# A minibinder against a bacterial cupin domain

The target is a bacterial cupin domain-containing protein.

Target sequence: MAGYYVDIEKRTRENKNFREVLFTGQLIQLVVMSLKPGEEIGLETYVDTDQYISVEDGNGKAIVDEIVYELKPGSALVIPAGTEYNIINTSTTEALKLSTVYIPPDYAEGTIDRTKSEGIGYGRGPDN

Starting binder: DKIRVEAEAVEKDDTVDVTVTVYNDDEVILEATVEIPKKAGAVARAEIEEDGNRFYIEVWIDKNGNLYARAEVTIDGKKFIVQVFVEKVELQ

Computed backbone of the complex, before any changes:
Amino acid sequence: MAGYYVDIEKRTRENKNFREVLFTGQLIQLVVMSLKPGEEIGLETYVDTDQYISVEDGNGKAIVDEIVYELKPGSALVIPAGTEYNIINTSTTEALKLSTVYIPPDYAEGTIDRTKSEGIGYGRGPDN
Amino acid sequence: DKIRVEAEAVEKDDTVDVTVTVYNDDEVILEATVEIPKKAGAVARAEIEEDGNRFYIEVWIDKNGNLYARAEVTIDGKKFIVQVFVEKVELQ
Repeated sequence: MAGYYVDIEKRTRENKNFREVLFTGQLIQLVVMSLKPGEEIGLETYVDTDQYISVEDGNGKAIVDEIVYELKPGSALVIPAGTEYNIINTSTTEALKLSTVYIPPDYAEGTIDRTKSEGIGYGRGPDN
Repeated sequence: DKIRVEAEAVEKDDTVDVTVTVYNDDEVILEATVEIPKKAGAVARAEIEEDGNRFYIEVWIDKNGNLYARAEVTIDGKKFIVQVFVEKVELQ
């Protein structure tokens, strides 16, 4: 396997999907995210997965176990497994562009979530 | 809340039945079965509401036949996300 190469700054800035999985390895998963103005991930805890989150464009804040961190281009954040957190886009006009690494992988390979939530109800809803 | 997920698979000729069990503090709060085709990149999803809790279950098979179960469990407005490896299946 030749690995996976991407201009992550460009790819992250160009991404318009809420979440898109770029590469799924055995131990690591690379994902890009875009939060619309005022959008947030919502309070969540990954029970068994560490996260590294890098801000490529935009501004926001992270709440990690009630501690608030300002996010700006060049910010990085490590969220250990079991830690409750949220990411909030504080801009009213611009998107917040994130690249995220999950260790180990947590999303199905090739997942694309166009929006945080689709209509009334939840995200990638069943088509079954 | 200590959320834990276990999953068990029963292979059929062309599909797999995956039973996902979700525990909160060692008490079963969900048991659900999702059927998925034995194909690389297959994904099957279910959304369930039970006893005021919300569950999103995603079962998927990677390109090597590894089967995973992923649960998003919402209890009192708090979301917990867990993925477990289930088993390697024979791709069709």

Every structure and effect described here is a prediction, and none rests on a binding measurement.

## Strand 7 and its neighbours

The first variant is Lys63Asn+Val82Tyr. In the starting binder, the parent for now, Lys63 grazes target Glu109 and Val82 rests against target Val47. The predicted consequence for complex formation is a loss, so neither edit is kept. Asn63 and Tyr82 meet the same partners as before, leaving the cause unclear.

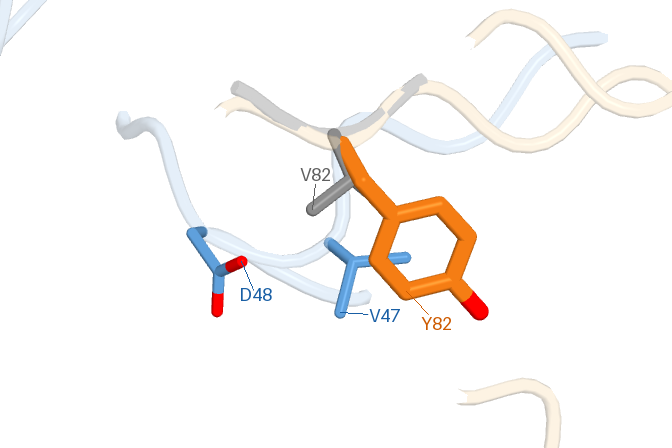
Val82Tyr beside target Val47 and Asp48, with the old side chain gray, the new one orange and target residues blue. Throughout, dashed lines are the polar contacts of just the one model drawn; the discussion ignores those that don't recur across predictions.

In Arg70Gly+Ile81Phe, the arginine being replaced forms a salt bridge with target Asp106 and hydrogen bonds to its backbone and to Tyr107. Ile81 lies against target Glu44 and Tyr46, its backbone paired with Thr45 and Val47. The complex is predicted to form far less readily, and the parent stays. Phe81 also reaches target Tyr122, but the binder shifts and its Lys79 loses the salt bridge to target Glu44. Glycine cannot replace arginine's bonds, though the bulkier ring may share the blame.

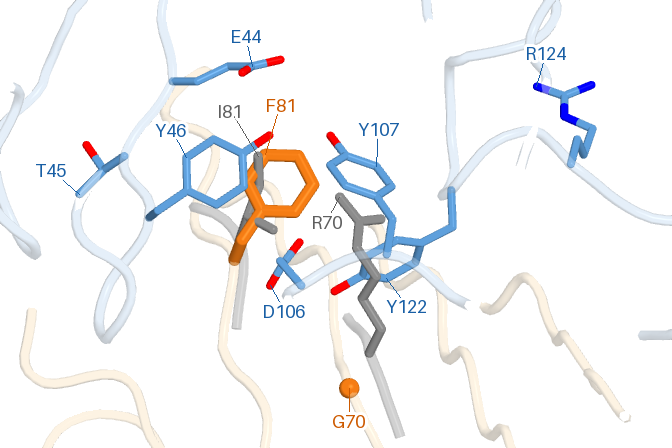
Ile81Phe and Arg70Gly with target Glu44, Tyr46, Asp106, Tyr107 and Tyr122.

Lys63Asn+Phe80Tyr repeats the loop edit and alters a ring that contacts target Thr45 and Val47. Predicted affinity holds steady, and the parent is retained. Tyr80 keeps the contact with Thr45. Since Asn63 is tolerated here, the first variant's loss probably comes from the large tyrosine at 82.

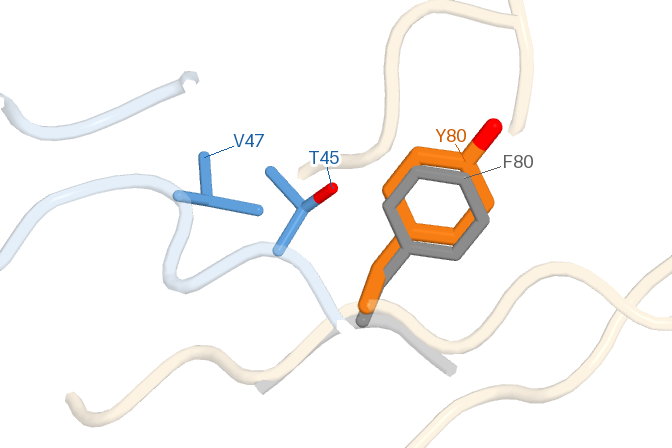
Phe80Tyr beside target Thr45 and Val47.

Glu58Arg+Phe80Ser removes that ring and reverses a charge lying loosely near target Ala108 and Thr111. The computed effect on complex formation is a loss, and the pair is dropped. Ser80 scarcely reaches its neighbours, while Arg58 only brushes target Tyr107, Thr111, Glu118 and Gly119. Lost packing or a positive charge near target Arg124 could be responsible.

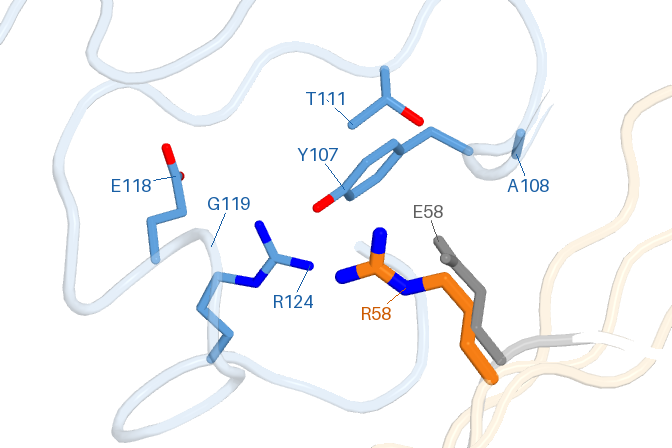
Glu58Arg among target Tyr107, Thr111, Glu118, Gly119 and Arg124.

Arg70Glu+Val82Asp puts acids in place of the binder's partners for target Asp106 and Val47. The complex is expected to form far less readily, so the parent stands. The variant cannot be placed reliably on the target. Plausibly Glu70 repels Asp106, and Asp82 brings charge to a nonpolar contact.

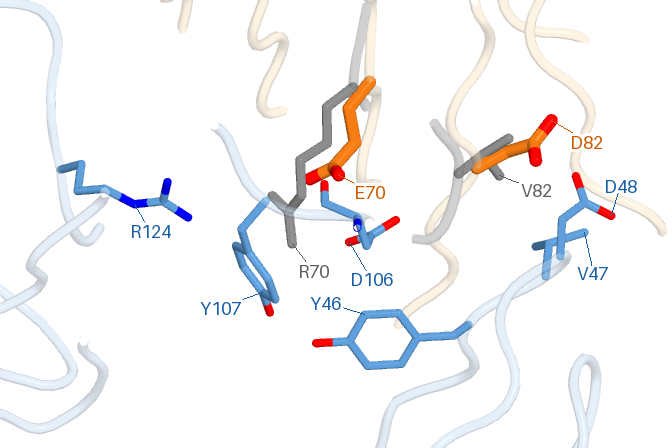
Arg70Glu and Val82Asp, laid onto the parent's pose, near target Val47, Asp48 and Asp106.

## Contacts around target Asp106 and Gly121

Glu47Tyr+Trp60Tyr changes a glutamate at the fringe of target Tyr122 and a tryptophan lying on target Tyr107 and Ala108. Predicted affinity improves, and this variant becomes the parent. Tyr47 settles against target Gly121, while Tyr60 keeps contact with Ala108. Glycine leaves backbone exposed for a ring to cover, and the smaller ring at 60 may fit better, but the effects are not separated.

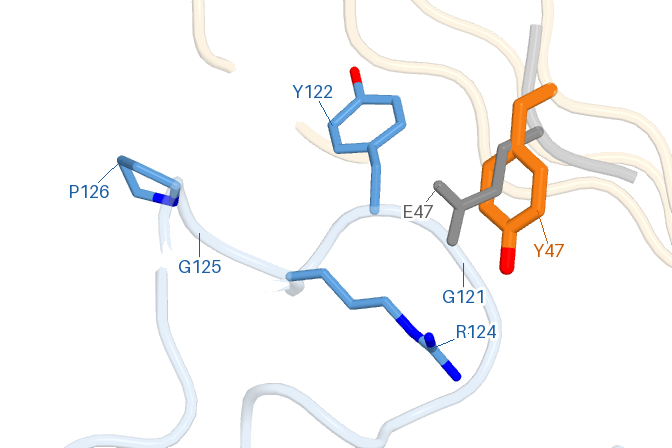
Glu47Tyr near target Gly121, Tyr122 and Arg124.

In Gln83Arg+Leu91Ile, the original glutamine touches target Asp106 and hydrogen bonds to the backbone of Pro105, while Leu91 lies outside the interface. The modelled result for complex formation is a gain, and both edits pass into the new parent. Arg83 keeps these interactions and also leans on Pro105. Elsewhere, binder Arg54 and Tyr56 gain hydrogen bonds to target Tyr122 and Arg124 respectively, while Arg70 loses its bond to Tyr107. A long cation beside Asp106 is the likelier cause, as Ile91 makes no lasting contact.

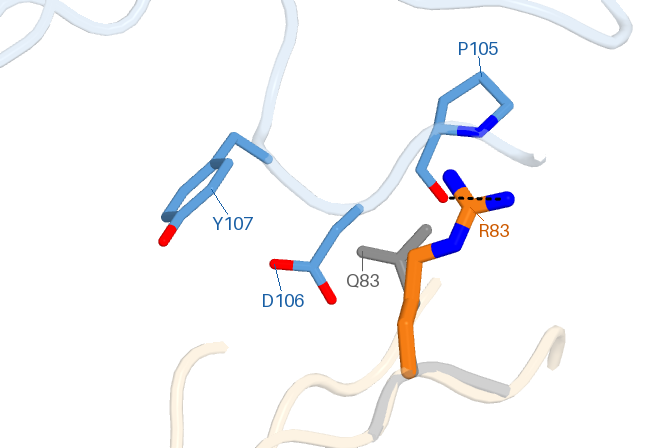
Gln83Arg with target Pro105, Asp106 and Tyr107.

Tyr56Phe+Ala71Val removes the hydroxyl from a ring that touches target Gly121 and bonds to Arg124, and enlarges an alanine with no target partner. The complex is predicted to form as readily as before, and the parent is unchanged. Phe56 still covers Gly121, so the lost hydrogen bond appears dispensable.

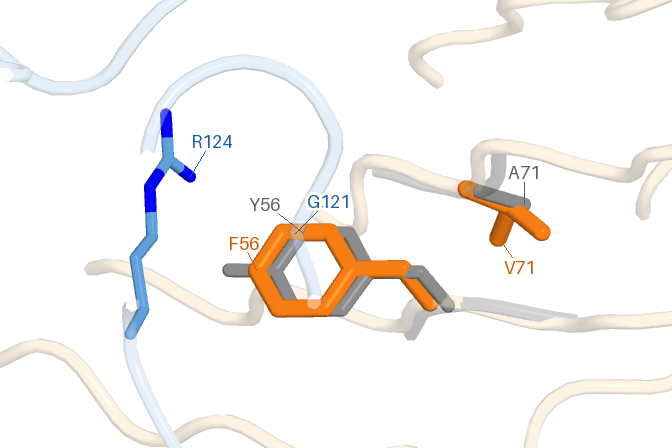
Tyr56Phe and Ala71Val with target Gly121 and Arg124.

## The paired strands and the surrounding sheet

Lys79Tyr+Ile81Tyr replaces the binder's salt bridge to target Glu44 and its aliphatic contact with Glu44 and Tyr46. Predicted affinity declines sharply, and the variant is set aside. Backbone pairing survives, Tyr81 hydrogen bonds to Glu44, and Tyr79 reaches target Gly42, Ile120 and Gly121. Yet binder Arg45 and Arg54 lose their hold on target Arg124 and Tyr122. The rings may be too bulky to let the rest of the sheet seat well.

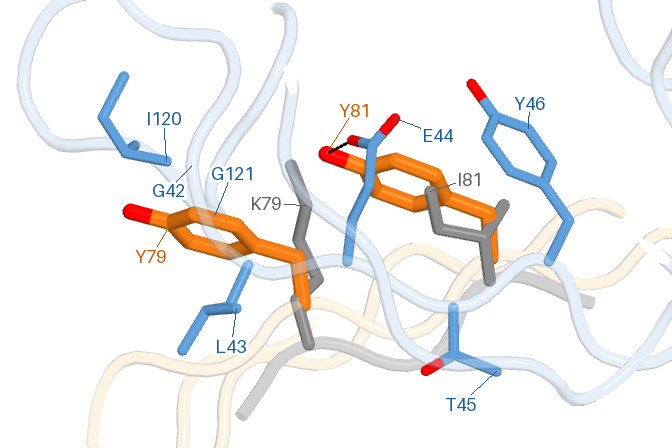
Ile81Tyr and Lys79Tyr near target Gly42, Glu44, Tyr46, Ile120 and Gly121.

Ala40Val+Arg45Gln alters a loop residue clear of the target and an arginine lying against the like-charged target Arg124. The prediction for complex formation is no real difference, and the parent remains. Neither new residue holds a contact. Relief from repulsion may offset the lost packing.

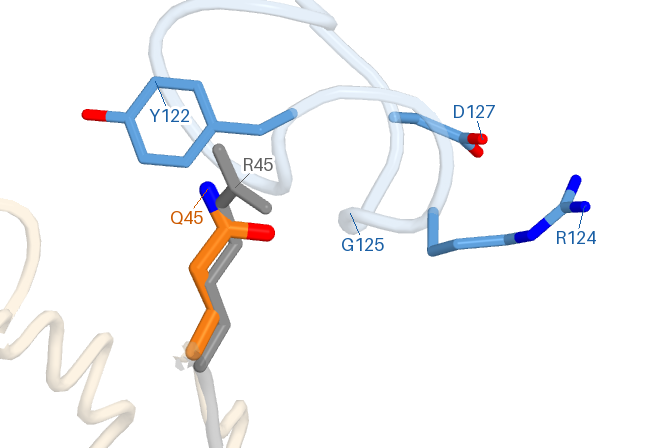
Arg45Gln near target Tyr122, Arg124 and Asp127.

Tyr56Val+Lys78Gln removes the ring beside target Gly121 and Arg124 and neutralizes a lysine just within reach of target Glu84. The complex is expected to form about as readily, and neither edit is adopted. Val56 loses touch with the target, while Gln78 hydrogen bonds to Glu84. Unless that bond compensates, even the ring at 56 contributes little.

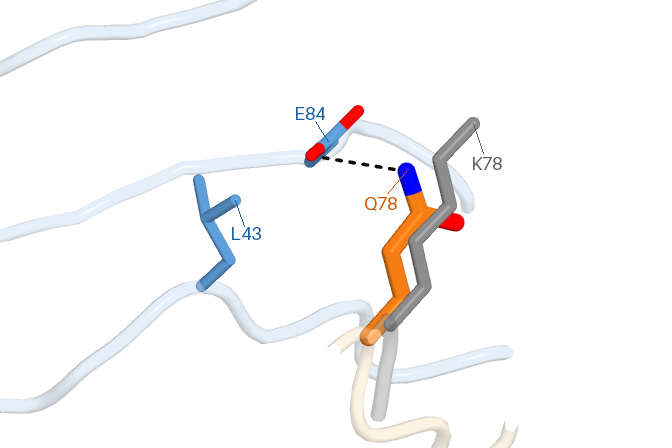
Lys78Gln with target Leu43 and Glu84.

Next comes Glu58Met+Tyr60Leu. In the current parent, Glu58 forms a salt bridge with target Arg124, and Tyr60 lies on target Tyr107 and Ala108 while bonding to the Asp106 backbone. Predicted affinity falls steeply, so the parent is kept. Neither replacement maintains contact with the target. These nonpolar side chains supply neither the charge nor the flat, hydroxyl-bearing ring that this surface seems to suit.

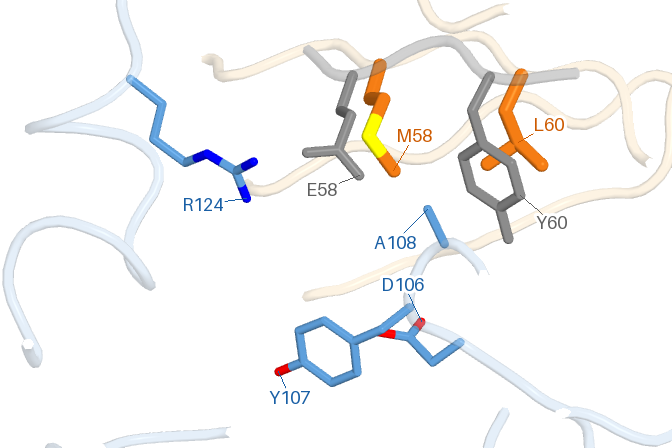
Tyr60Leu and Glu58Met with target Asp106, Tyr107, Ala108 and Arg124.

Val43Ile+Arg54Glu changes a valine that skims target Asp127 and an arginine bonded to target Tyr122. The computed consequence for complex formation is negligible, and the parent continues. Ile43 reaches target Ala108, whereas Glu54 finds no partner. The bond to Tyr122 is probably minor, or balanced by the new packing.

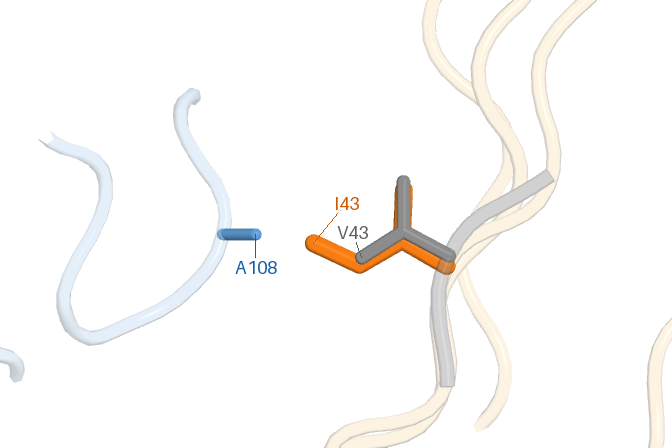
Val43Ile beside target Ala108.

Lys63Arg+Lys79Met edits lysines that form salt bridges with target Glu109 and Glu44 respectively. The complex is predicted to form as readily, with no change of parent. Arg63 preserves its bridge. Met79 loses the other but pairs through its backbone with target Leu43 and Thr45, while binder Lys78 and Glu72 gain bridges to target Glu84 and Arg124. The charge at 79 thus seems replaceable.

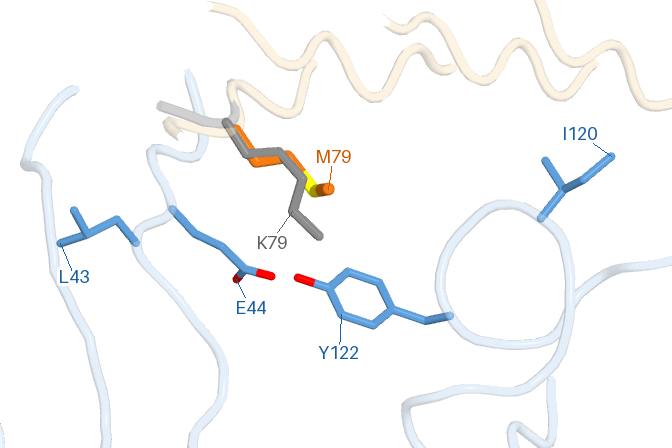
Lys79Met near target Leu43, Glu44, Ile120 and Tyr122.

Tyr60Lys+Ile81Val replaces the ring over target Tyr107 and Ala108 and shortens the side chain against target Glu44 and Tyr46. Modelled affinity drops greatly, and both edits are discarded. Lys60 retains only Ala108, losing the bond to the Asp106 backbone. Val81 keeps the strand pairing and Tyr46 but no longer reaches Glu44. Thinner packing at either site could explain the loss.

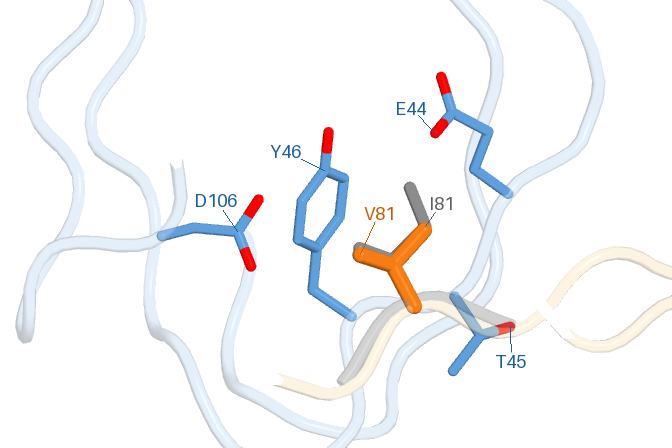
Ile81Val with target Glu44, Thr45 and Tyr46.

## The surface around target Arg124

Tyr47Ser+Lys63Tyr removes a ring that covers target Gly121 and bonds to the backbones of Gly121 and Arg124, along with the salt bridge to target Glu109. The predicted effect on complex formation is essentially none, and the parent holds. Ser47 only grazes Gly121, and Tyr63 rests on Glu109. This hints that the earlier gain owed more to Tyr60, or to removing Glu47, than to the ring at 47.

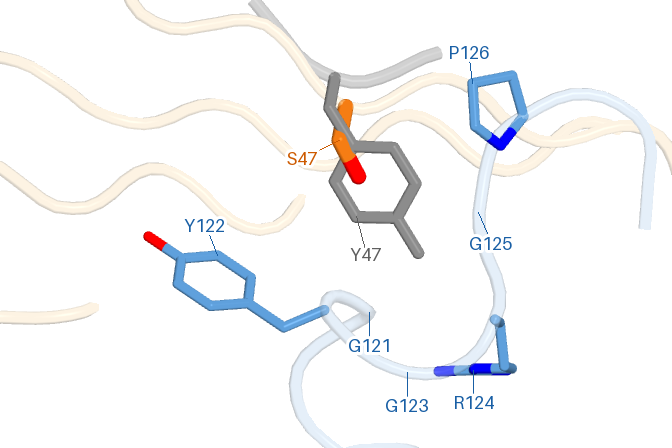
Tyr47Ser beside target Gly121, Tyr122 and Arg124.

Ile3Thr+Arg70Lys changes a residue at the margin of target Val47 and the arginine that bridges to target Asp106 and lies against Tyr107. The complex is predicted to form less readily, leaving the parent in place. Thr3 stays marginal, and Lys70 keeps the salt bridge but loses Tyr107. Arginine's broad, flat tip may matter beyond its charge, although Thr3 could also contribute.

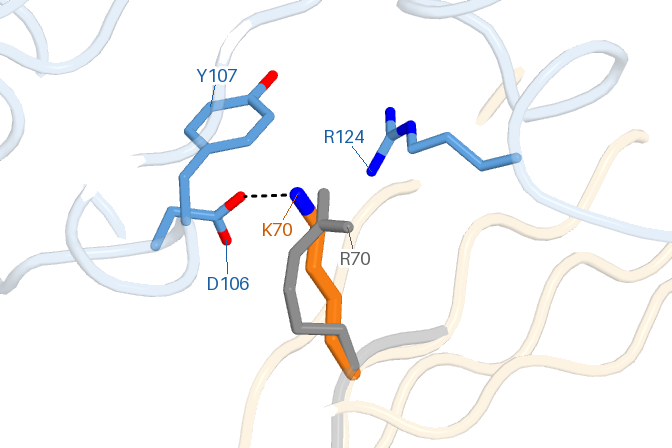
Arg70Lys with target Asp106, Tyr107 and Arg124.

Ile3Thr+Glu58Tyr combines the same edit near target Val47 with replacement of the acid paired with target Arg124. Predicted affinity declines, and the variant is not kept. Tyr58 meets target Tyr122, but the salt bridge disappears and binder Tyr60 slips off target Tyr107. This fits a preference for glutamate at 58, though Thr3, shared with the previous variant, could underlie both losses.

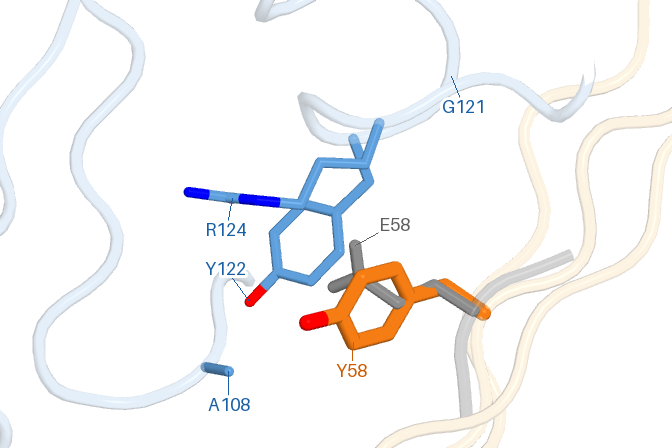
Glu58Tyr near target Ala108, Gly121, Tyr122 and Arg124.

## The interface as a whole

The best design carries Glu47Tyr+Trp60Tyr+Gln83Arg+Leu91Ile. It is predicted to bind far better than the starting binder, with a confidently modelled interface.

Final binder: DKIRVEAEAVEKDDTVDVTVTVYNDDEVILEATVEIPKKAGAVARAYIEEDGNRFYIEVYIDKNGNLYARAEVTIDGKKFIVRVFVEKVEIQ

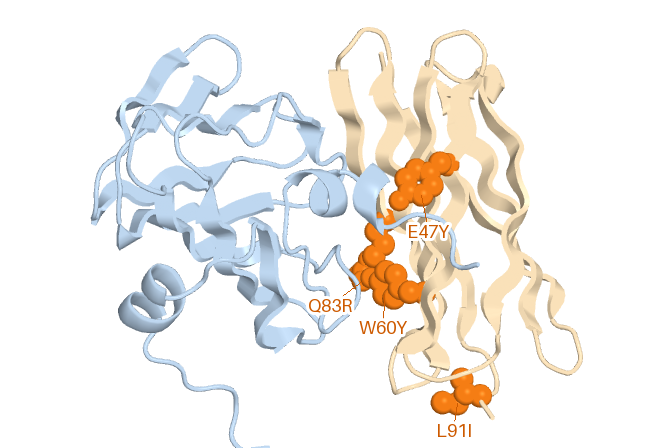
The whole final complex, with the target pale blue, the binder pale orange and side chains that differ from the start as orange spheres.

Because edits come in pairs, single-position preferences are inferences. The predictions favor a binder strand that pairs with target Thr45 and Val47, carrying an aromatic residue at 80, a compact valine at 82, and isoleucine at 81 against target Glu44 and Tyr46. Along target Pro105 to Ala108, they favor arginines at binder positions 70 and 83 and tyrosine at 60. Opposite target Arg124, they favor glutamate at 58.

Binder positions 45, 47, 54, 56 and 63 appear more forgiving, as does the charge at 79. The changes to avoid, on these predictions, are bulky rings at 81 or 82, shortening 81, removing the ring at 60 or 80, putting an acid at 82, and giving up Arg70 or Glu58.